The target was muconolactone Delta-isomerase, an enzyme of bacterial aromatic compound breakdown. Its binding site lay mainly along two helices and the adjoining loops, where a hydrophobic patch sat between a cluster of arginines and a pair of acidic residues.

Target sequence: MLFHVRMDVAIPRDLDPAERDRLVAREKARALQLQEHGIWVHLWRVVGAYSNISVFDVQDTGELHDLLWSLPLFPFMRVEVTALTEHPSTQRAGQTVAEPTVRPPHT

Starting nanobody (VHH): QVQLVESGGGLVQAGGSLRLSCAASGFSRFMPYMAWFRRAPGKEREFVAAIDWFDGETYYTDSVKGRFTISRDHAKNTVSLQMNSLRPEDTAVYYCARRARYDDDFSPELFDYWGQGTRVTVSA

A model of the two together, with the target as the first chain:
Amino acid sequence: MLFHVRMDVAIPRDLDPAERDRLVAREKARALQLQEHGIWVHLWRVVGAYSNISVFDVQDTGELHDLLWSLPLFPFMRVEVTALTEHPSTQRAGQTVAEPTVRPPHT
Amino acid sequence: QVQLVESGGGLVQAGGSLRLSCAASGFSRFMPYMAWFRRAPGKEREFVAAIDWFDGETYYTDSVKGRFTISRDHAKNTVSLQMNSLRPEDTAVYYCARRARYDDDFSPELFDYWGQGTRVTVSA
């Protein structure tokens, strides 16, 4: 099942810098591992914010819950989840859609 | 359903060694920590050791550092506690616990799943 997830991260300014760096490094390593295994299938920076928009592919809501709660930076996150399902107009793998022809302006 | 089963407790003389094992079943692949706690007679549960399931990072209470080693085995779904140089004050019921939520605070209230415990008695 696919889930769209927005994570807004706010690390306290008074967190010990060594502890902050350790947590950030562990978060990066966890995220890379999950991407390698095809679980964290999209990860995008929200322009101008310490936030991401992500898509996870997990078995159910319980699995997503455990995943999000396991993230090293979770104590500093606000998380918004939207469940997704297949859209009837989705183009499937290997399916070719004819590209529209771009005409010169009529000017 | 997650289940935790401890084994390896017993009676040992001071200075001796024991190895505790905790078998997990129903494990979510995303649960971050396995931990050992202990409860001595007349006392509250106290943290002993924890290990991050994914990266193997370990944590110990000060009184056991250098004497106890926590380890994990992904193939067997187990966590072990090697206890060396045992002292009479290590006498307690030892509990395996798992936390659903990441946090470096190892208060017992943050752990959702507990085993039944295994008794360790260290004689003088």
């Amino acid at each position: 099942m696919l889930f769209h997830v927005r994570m807004d991260v706010a690390i306290p300014r008074d967190l010990d810098p060594a502890e902050r760096d350790r947590l950030v490094a562990r978060e990066k390593a966890r995220a890379l591992q999950l991407q390698e295994h095809g679980i964290w299938v999209h990860l995008w920076r929200v322009v101008g914010a310490y936030s991401n928009i992500s898509v996870f592919d997990v078995q159910d809501t319980g699995e997503l819950h455990d995943l999000l709660w396991s993230l090293p930076l979770f104590p500093f996150m606000r998380v918004e989840v939207t469940a997704l399902t297949e859209h009837p107009s989705t183009q499937r793998a290997g399916q070719t859609v004819a590209e529209p022809t771009v005409r010169p302006p009529h000017t | 359903q997650v289940q935790l089963v401890e084994s390896g407790g017993g009676l040992v003389q001071a200075g001796g060694s024991l190895r505790l094992s905790c078998a997990a079943s129903g494990f979510s692949r995303f649960m971050p920590y396995m931990a050992w706690f202990r409860r001595a007679p007349g006392k509250e549960r106290e943290f002993v050791a924890a290990i991050d399931w994914f990266d193997g990072e370990t944590y110990y209470t000060d009184s056991v550092k250098g004497r106890f080693t926590i380890s994990r085995d992904h193939a067997k779904n187990t966590v072990s506690l090697q206890m060396n140089s045992l002292r009479p004050e290590d006498t307690a019921v030892y509990y395996c616990a798992r936390r659903a939520r990441y946090d470096d605070d190892f208060s017992p209230e943050l752990f959702d799943y507990w085993g039944q415990g295994t008794r360790v008695t260290v004689s003088a």

All structures and binding effects described here were computed, and none was measured. Residues are numbered sequentially along each chain, without an antibody numbering scheme.

In the starting binder's first binding loop, CDR1, Phe30 lay on the hydrophobic patch. Acidic side chains in CDR2 faced the target's arginines, and Tyr102 in CDR3 reached between the helices. Each round made one or two swaps in the template, meaning the best design so far.

## Round 1: S28G and F30K

Modeling suggested that S28G with F30K greatly loosened binding. In the template, Ser28 hydrogen-bonded to target Asp66, while Phe30 lay against target Leu34, Ile39 and Leu67. The variant could not be placed reliably. Burying a charged lysine there was plausibly costly, though the two swaps were not separated.

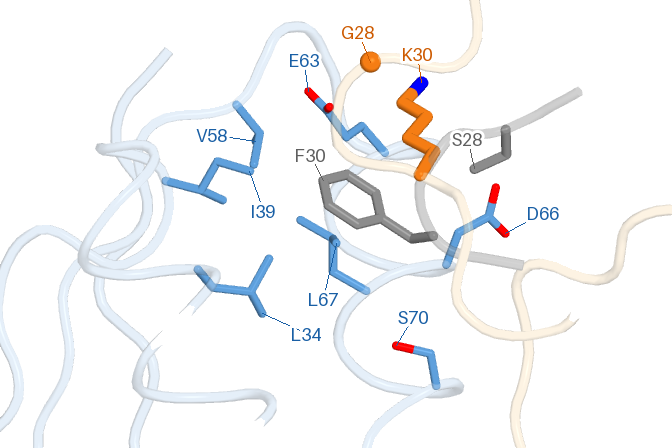
S28G and F30K near target Leu34, Ile39, Asp66 and Leu67, with old side chains gray, new ones orange and target residues blue. Throughout, dashed lines are the polar contacts of just the one model drawn; the discussion ignores those that don't recur across predictions.

## Round 2: R101M

For R101M, the predicted verdict was neutral, and the template stayed. Methionine at this CDR3 position touched target Trp69 and Phe74 just as arginine had, suggesting that the contact did not depend on positive charge.

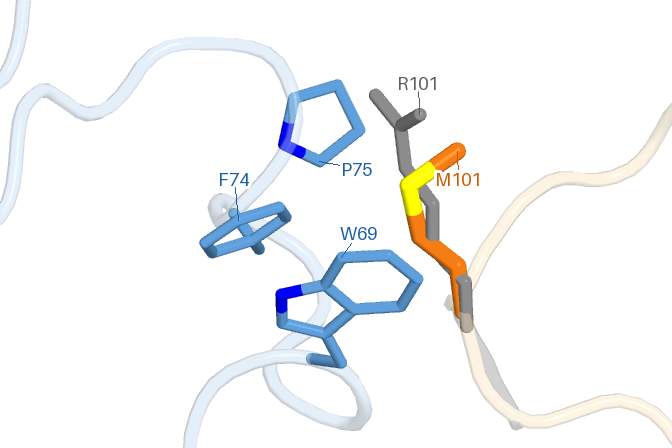
R101M beside target Trp69, Phe74 and Pro75.

## Round 3: A100G

The binder was changed by A100G, and a large predicted enhancement followed, making this the template. Both alanine and glycine only grazed the target from CDR3, so local contacts did not explain the gain.

Elsewhere, binder Phe30 gained contact with target Val58 and a backbone hydrogen bond to target Arg30. Binder Phe54 shifted from target Arg30 to His37, and binder Asp52 lost its salt bridges to target Arg26 and Arg30. The binder may have settled differently on the site.

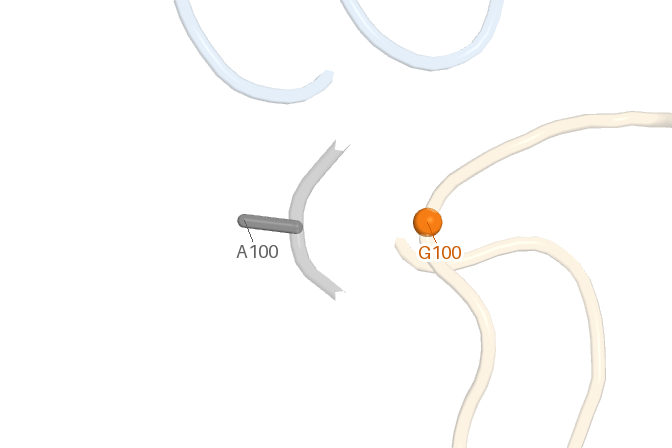
A100G, with no target residue close enough to be drawn.

## Round 4: S28N

When S28N was tried, binding held steady in the model, and the swap was not kept. Asparagine preserved the hydrogen bond to target Asp66 and added contact with target Glu63. Either small polar side chain seemed adequate beside these acids.

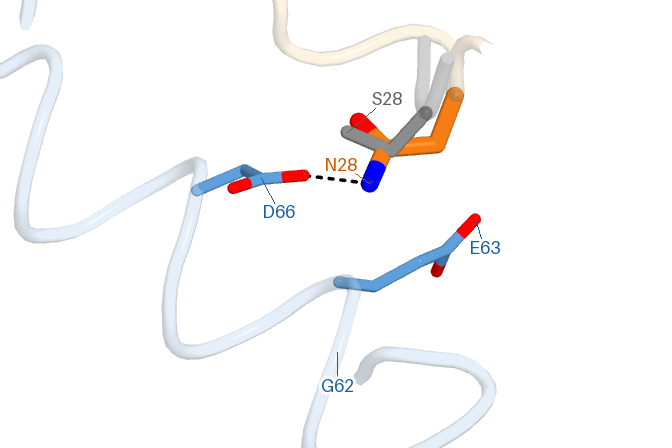
S28N beside target Gly62, Glu63 and Asp66.

## Round 5: F54L

Once F54L was made, the predicted interaction was strengthened, and the swap entered the template. In CDR2, Phe54 had touched target Gln33, His37 and Ile39, whereas leucine touched only Gln33. Binder Pro32 also gained contact with target Arg30. The smaller side chain may have eased the overall fit despite reaching less of the target itself.

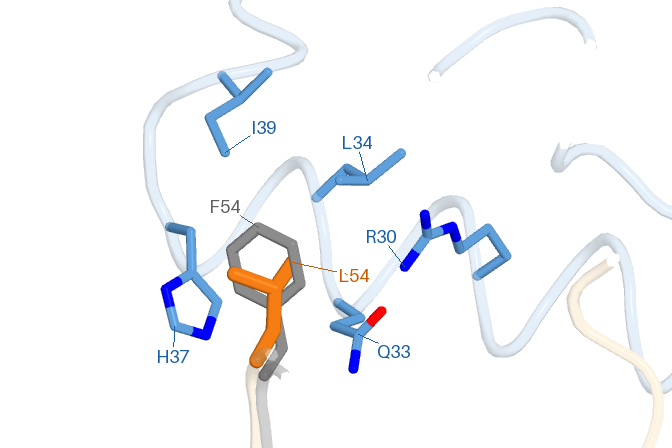
F54L near target Gln33, His37 and Ile39.

## Round 6: R29Q and G100Y

The modeled complex suggested that R29Q with G100Y loosened binding, so neither was kept. Binder Arg29's salt bridge to target Glu63 became a hydrogen bond from neutral glutamine, while Tyr100 leaned on target Trp69, which glycine had only brushed. Lost charge pairing, added bulk or both could have been responsible.

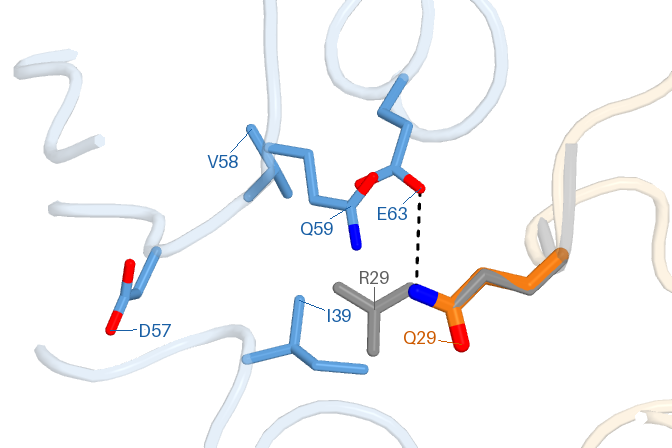
R29Q near target Ile39, Asp57 and Glu63.

## Round 7: F30I

F30I drew a neutral verdict from the model, leaving the template unchanged. Isoleucine kept the backbone hydrogen bond to target Arg30 and the contacts with Glu63, Asp66 and Leu67, but no longer reached Leu34, Ile39 or Val58. New contacts from binder Arg29 to target Ile39 and binder Leu54 to target His37 may have compensated. An aromatic ring appeared dispensable here.

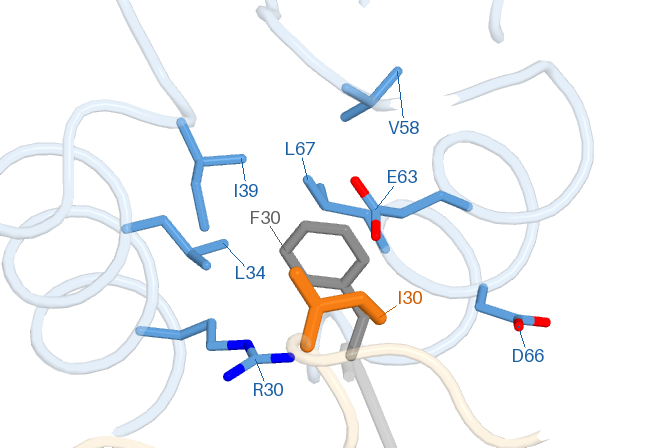
F30I among target Leu34, Ile39, Val58 and Leu67.

## Round 8: M31Y and P32I

Changing the binder by M31Y and P32I brought a large predicted impairment, and both were dropped. In CDR1, Tyr31 rested against target Asp66, which methionine had scarcely reached, and Ile32 kept proline's contacts with target Arg30 and Ser70. These contacts did not explain the loss, although added bulk might have strained the loop.

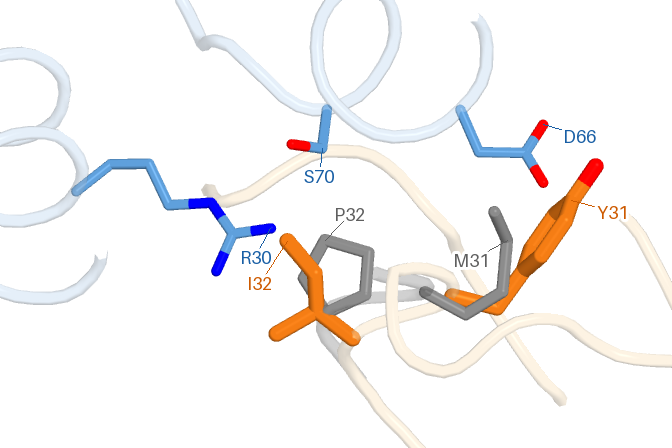
M31Y and P32I near target Arg30, Asp66 and Ser70.

## Round 9: L54I and D105Y

With L54I and D105Y, binding dropped in the model, so the template stood. Ile54 kept leucine's contact with target Gln33 and added His37. In CDR3, Asp105 had lacked a steady target partner, and tyrosine only skimmed target Arg22. Removing negative charge near the arginines or introducing isoleucine's different branching might have hurt, but neither was tested alone.

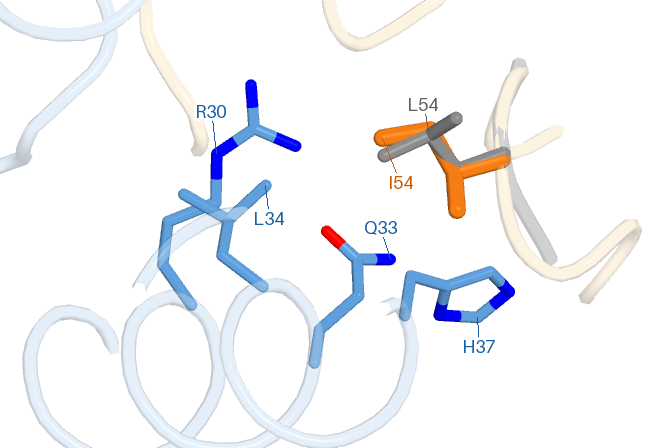
L54I near target Arg30, Gln33, Leu34 and His37.

## Round 10: P32Y

Once P32Y was made, the predicted interaction was severely undermined, and the swap was discarded. Tyrosine retained the contacts with target Arg30 and Ser70 and added hydrogen bonds to the backbone of Asp66 and Leu67. However, binder Phe30 lost its backbone hydrogen bond to target Arg30 and its contact with Asp66. A large residue here probably disturbed the seating of CDR1.

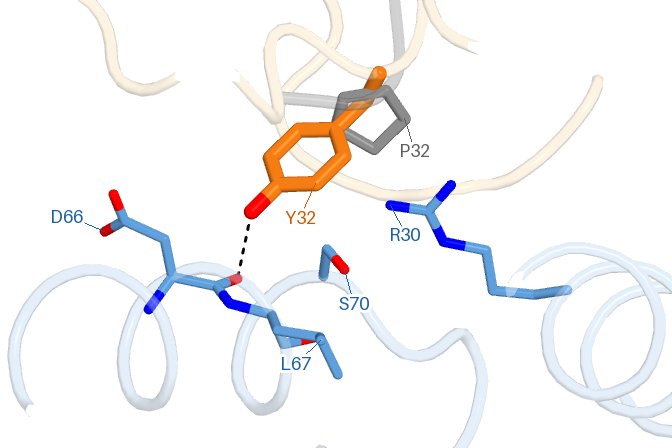
P32Y among target Arg30, Asp66, Leu67 and Ser70.

## Round 11: D52E and G100A

The modeled complex suggested that D52E with G100A tightened binding, and both were carried forward. Binder Asp52 had hydrogen-bonded to target Gln33. Glutamate, one methylene longer, kept that bond and also formed a salt bridge with target Arg30. Ala100, like glycine, only grazed target Trp69 and Ser70, while binder Arg101 gained contact with target Leu71.

The salt bridge was a plausible contributor, but the pairing left the credit unresolved. Alanine's return also showed that glycine, so helpful in round 3, was not required in this setting.

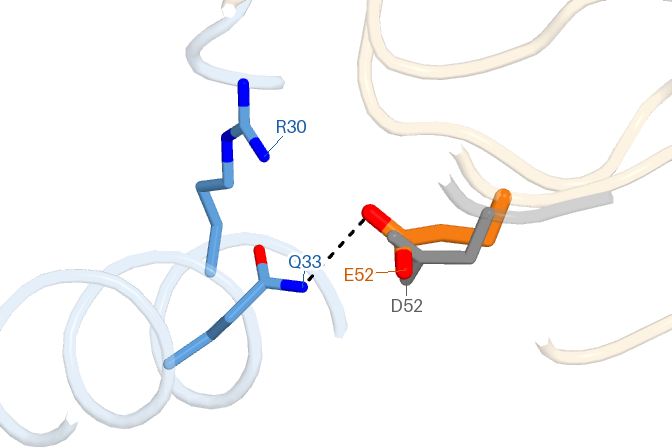
D52E beside target Arg30 and Gln33.

## Round 12: P32A

The computed verdict on P32A was neutral, and proline stayed. Pro32 had rested on target Ser70, whereas alanine made only glancing contact with target Arg30. Together with rounds 8 and 10, this suggested that compactness mattered more here than proline's ring.

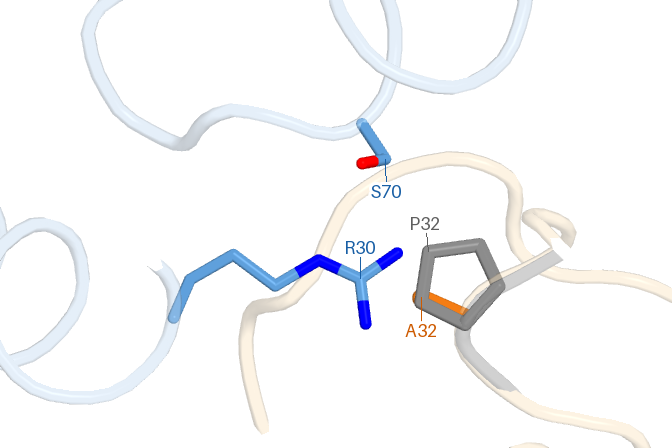
P32A near target Arg30 and Ser70.

## Round 13: Y102E

The binder was changed by Y102E, and a large predicted impairment followed, so tyrosine stayed. In this template, Tyr102 lay against target Arg26, Ala29, Arg30 and Pro72, its backbone hydrogen-bonded to that of Ser70. Glutamate kept the backbone bond and formed a salt bridge with Arg26, but lost the packing against Arg26 and Ala29. Binder Phe30 and Arg101 also lost hydrogen bonds. Charge pairing apparently could not replace the ring's broad surface.

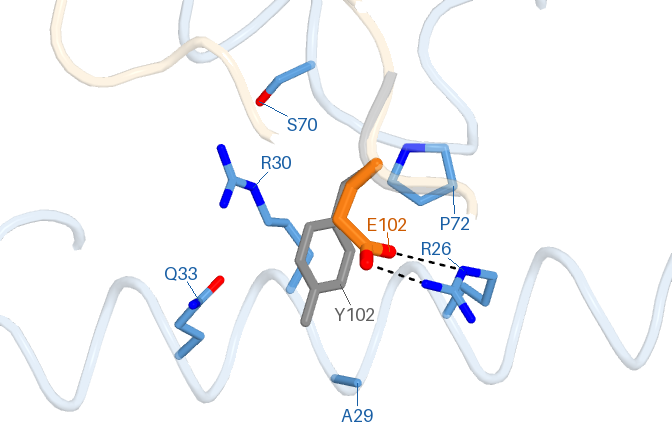
Y102E among target Arg26, Ala29, Arg30 and Pro72.

## Round 14: Y102F

When Y102F was tried, modeled binding held steady, and the template was retained. Phenylalanine reproduced tyrosine's packing and its backbone bond to target Ser70. Because this swap removed only the hydroxyl, it pointed to the ring as the useful part.

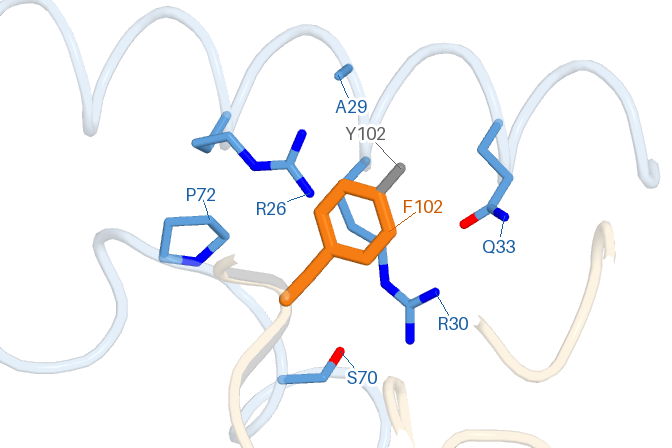
Y102F among target Arg26, Arg30, Ser70 and Pro72.

## Round 15: D55L and Y102R

Once D55L and Y102R were made, the predicted interaction was greatly undermined, and neither was kept. Binder Asp55 had hydrogen-bonded to target Gln33 and His37, which a leucine side chain could not do. Arg102 replaced the ring with a positive charge that the target's arginines might repel. No dependable complex emerged, so both explanations remained inferences.

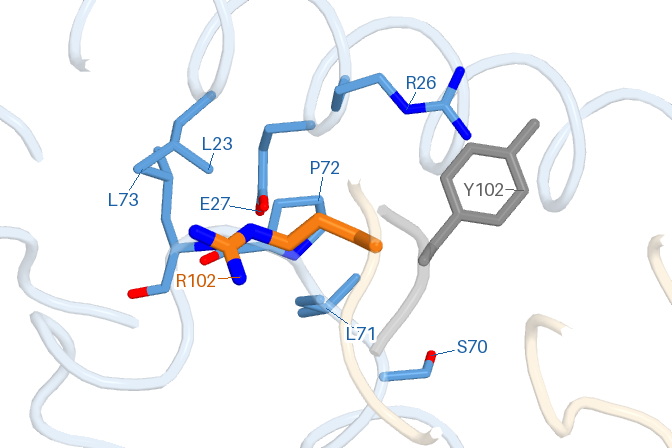
Y102R laid onto the earlier design's pose, near target Leu23, Arg26, Ser70 and Pro72.

## Round 16: L54K

Modeling suggested that L54K loosened binding sharply, so leucine stayed. Leu54 had rested against target Gln33, but the lysine variant had no trustworthy placement from which to read contacts. A positive charge may have been unwelcome near target Arg30, where the binder otherwise presented acidic groups.

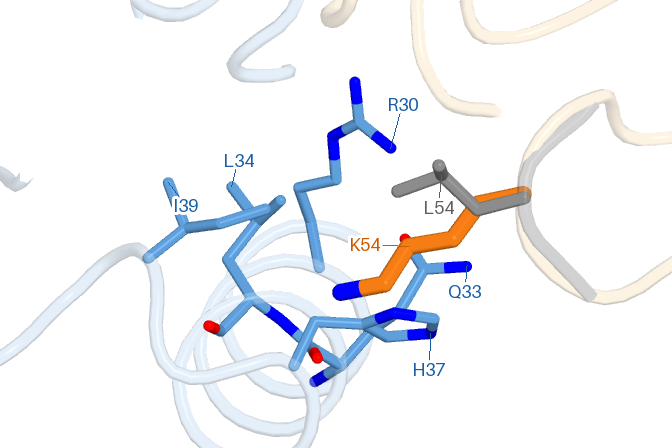
L54K laid onto the earlier design's pose, near target Arg30, Gln33 and His37.

## Round 17: R29L and Y102Q

For R29L with Y102Q, the predicted verdict was a heavy loss, and the template stood. Leu29 gave up arginine's salt bridge to target Glu63 and found no lasting partner. Gln102 hydrogen-bonded with target Arg26 and Arg30 and kept the backbone bond to Ser70, but lacked the ring's packing against Arg26 and Ala29. Either swap could have contributed.

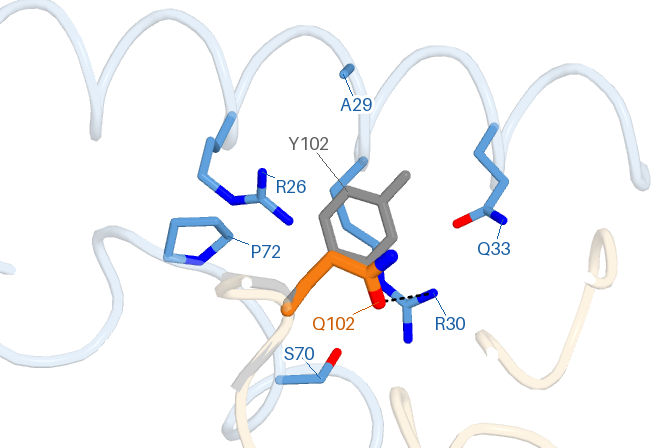
Y102Q among target Arg26, Ala29, Arg30 and Ser70.

## Round 18: R101S

Changing the binder by R101S had no net predicted effect, and the swap was not adopted. Arg101 had hydrogen-bonded to the backbone of target Trp69 and lain along Ser70, Leu71, Pro72 and Pro75. Serine barely reached that stretch, while binder Asp104 gained contact with target Arg26. As in round 2, the arginine seemed replaceable.

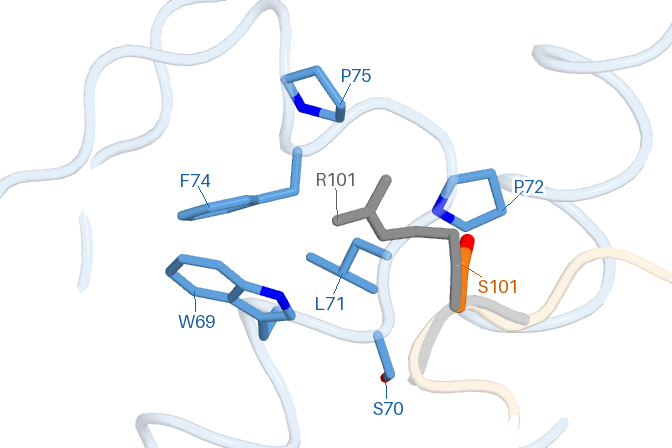
R101S near target Trp69, Ser70, Leu71 and Pro72.

## The resulting design and the target's preferences

The best design overall was the template from round 11: QVQLVESGGGLVQAGGSLRLSCAASGFSRFMPYMAWFRRAPGKEREFVAAIEWLDGETYYTDSVKGRFTISRDHAKNTVSLQMNSLRPEDTAVYYCARRARYDDDFSPELFDYWGQGTRVTVSA

It differed from the start by D52E and F54L, since position 100 had returned to alanine. Its predicted binding was far better than the start's, and its interface was modeled with confidence.

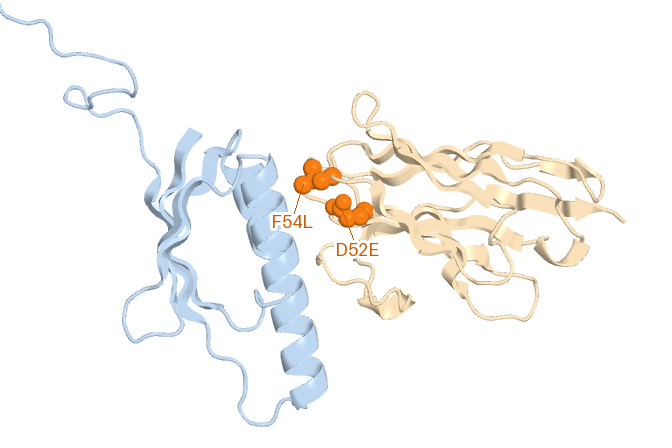
The whole final complex, with the target pale blue, the binder pale orange and the side chains changed by D52E and F54L as orange spheres.

The predictions favored two nonpolar anchors on the binder. One was an aromatic ring at position 102, either tyrosine or phenylalanine, against target Arg26, Ala29, Arg30 and Pro72. The other was phenylalanine or isoleucine at position 30, on the patch around target Leu67.

Around these anchors, the favored design matched the target's polar groups. Binder Glu52 paired with target Arg30, binder Asp103 with target Arg22, and binder Arg29 with target Glu63. Hydrogen bonds joined binder Asp55 to target Gln33 and His37, binder Tyr33 to target Arg26, and binder Ser28 to target Asp66, though the value of each of these polar contacts was not isolated. Binder position 32 suited a compact proline or alanine, position 54 did best with leucine, and position 101 tolerated varied side chains. At position 100, glycine and alanine each appeared in an improved design.

The predictions argued against bulk at binder position 32, lysine at 54 and probably at 30, and charged or polar replacements for the ring at 102, even when those offered new salt bridges or hydrogen bonds.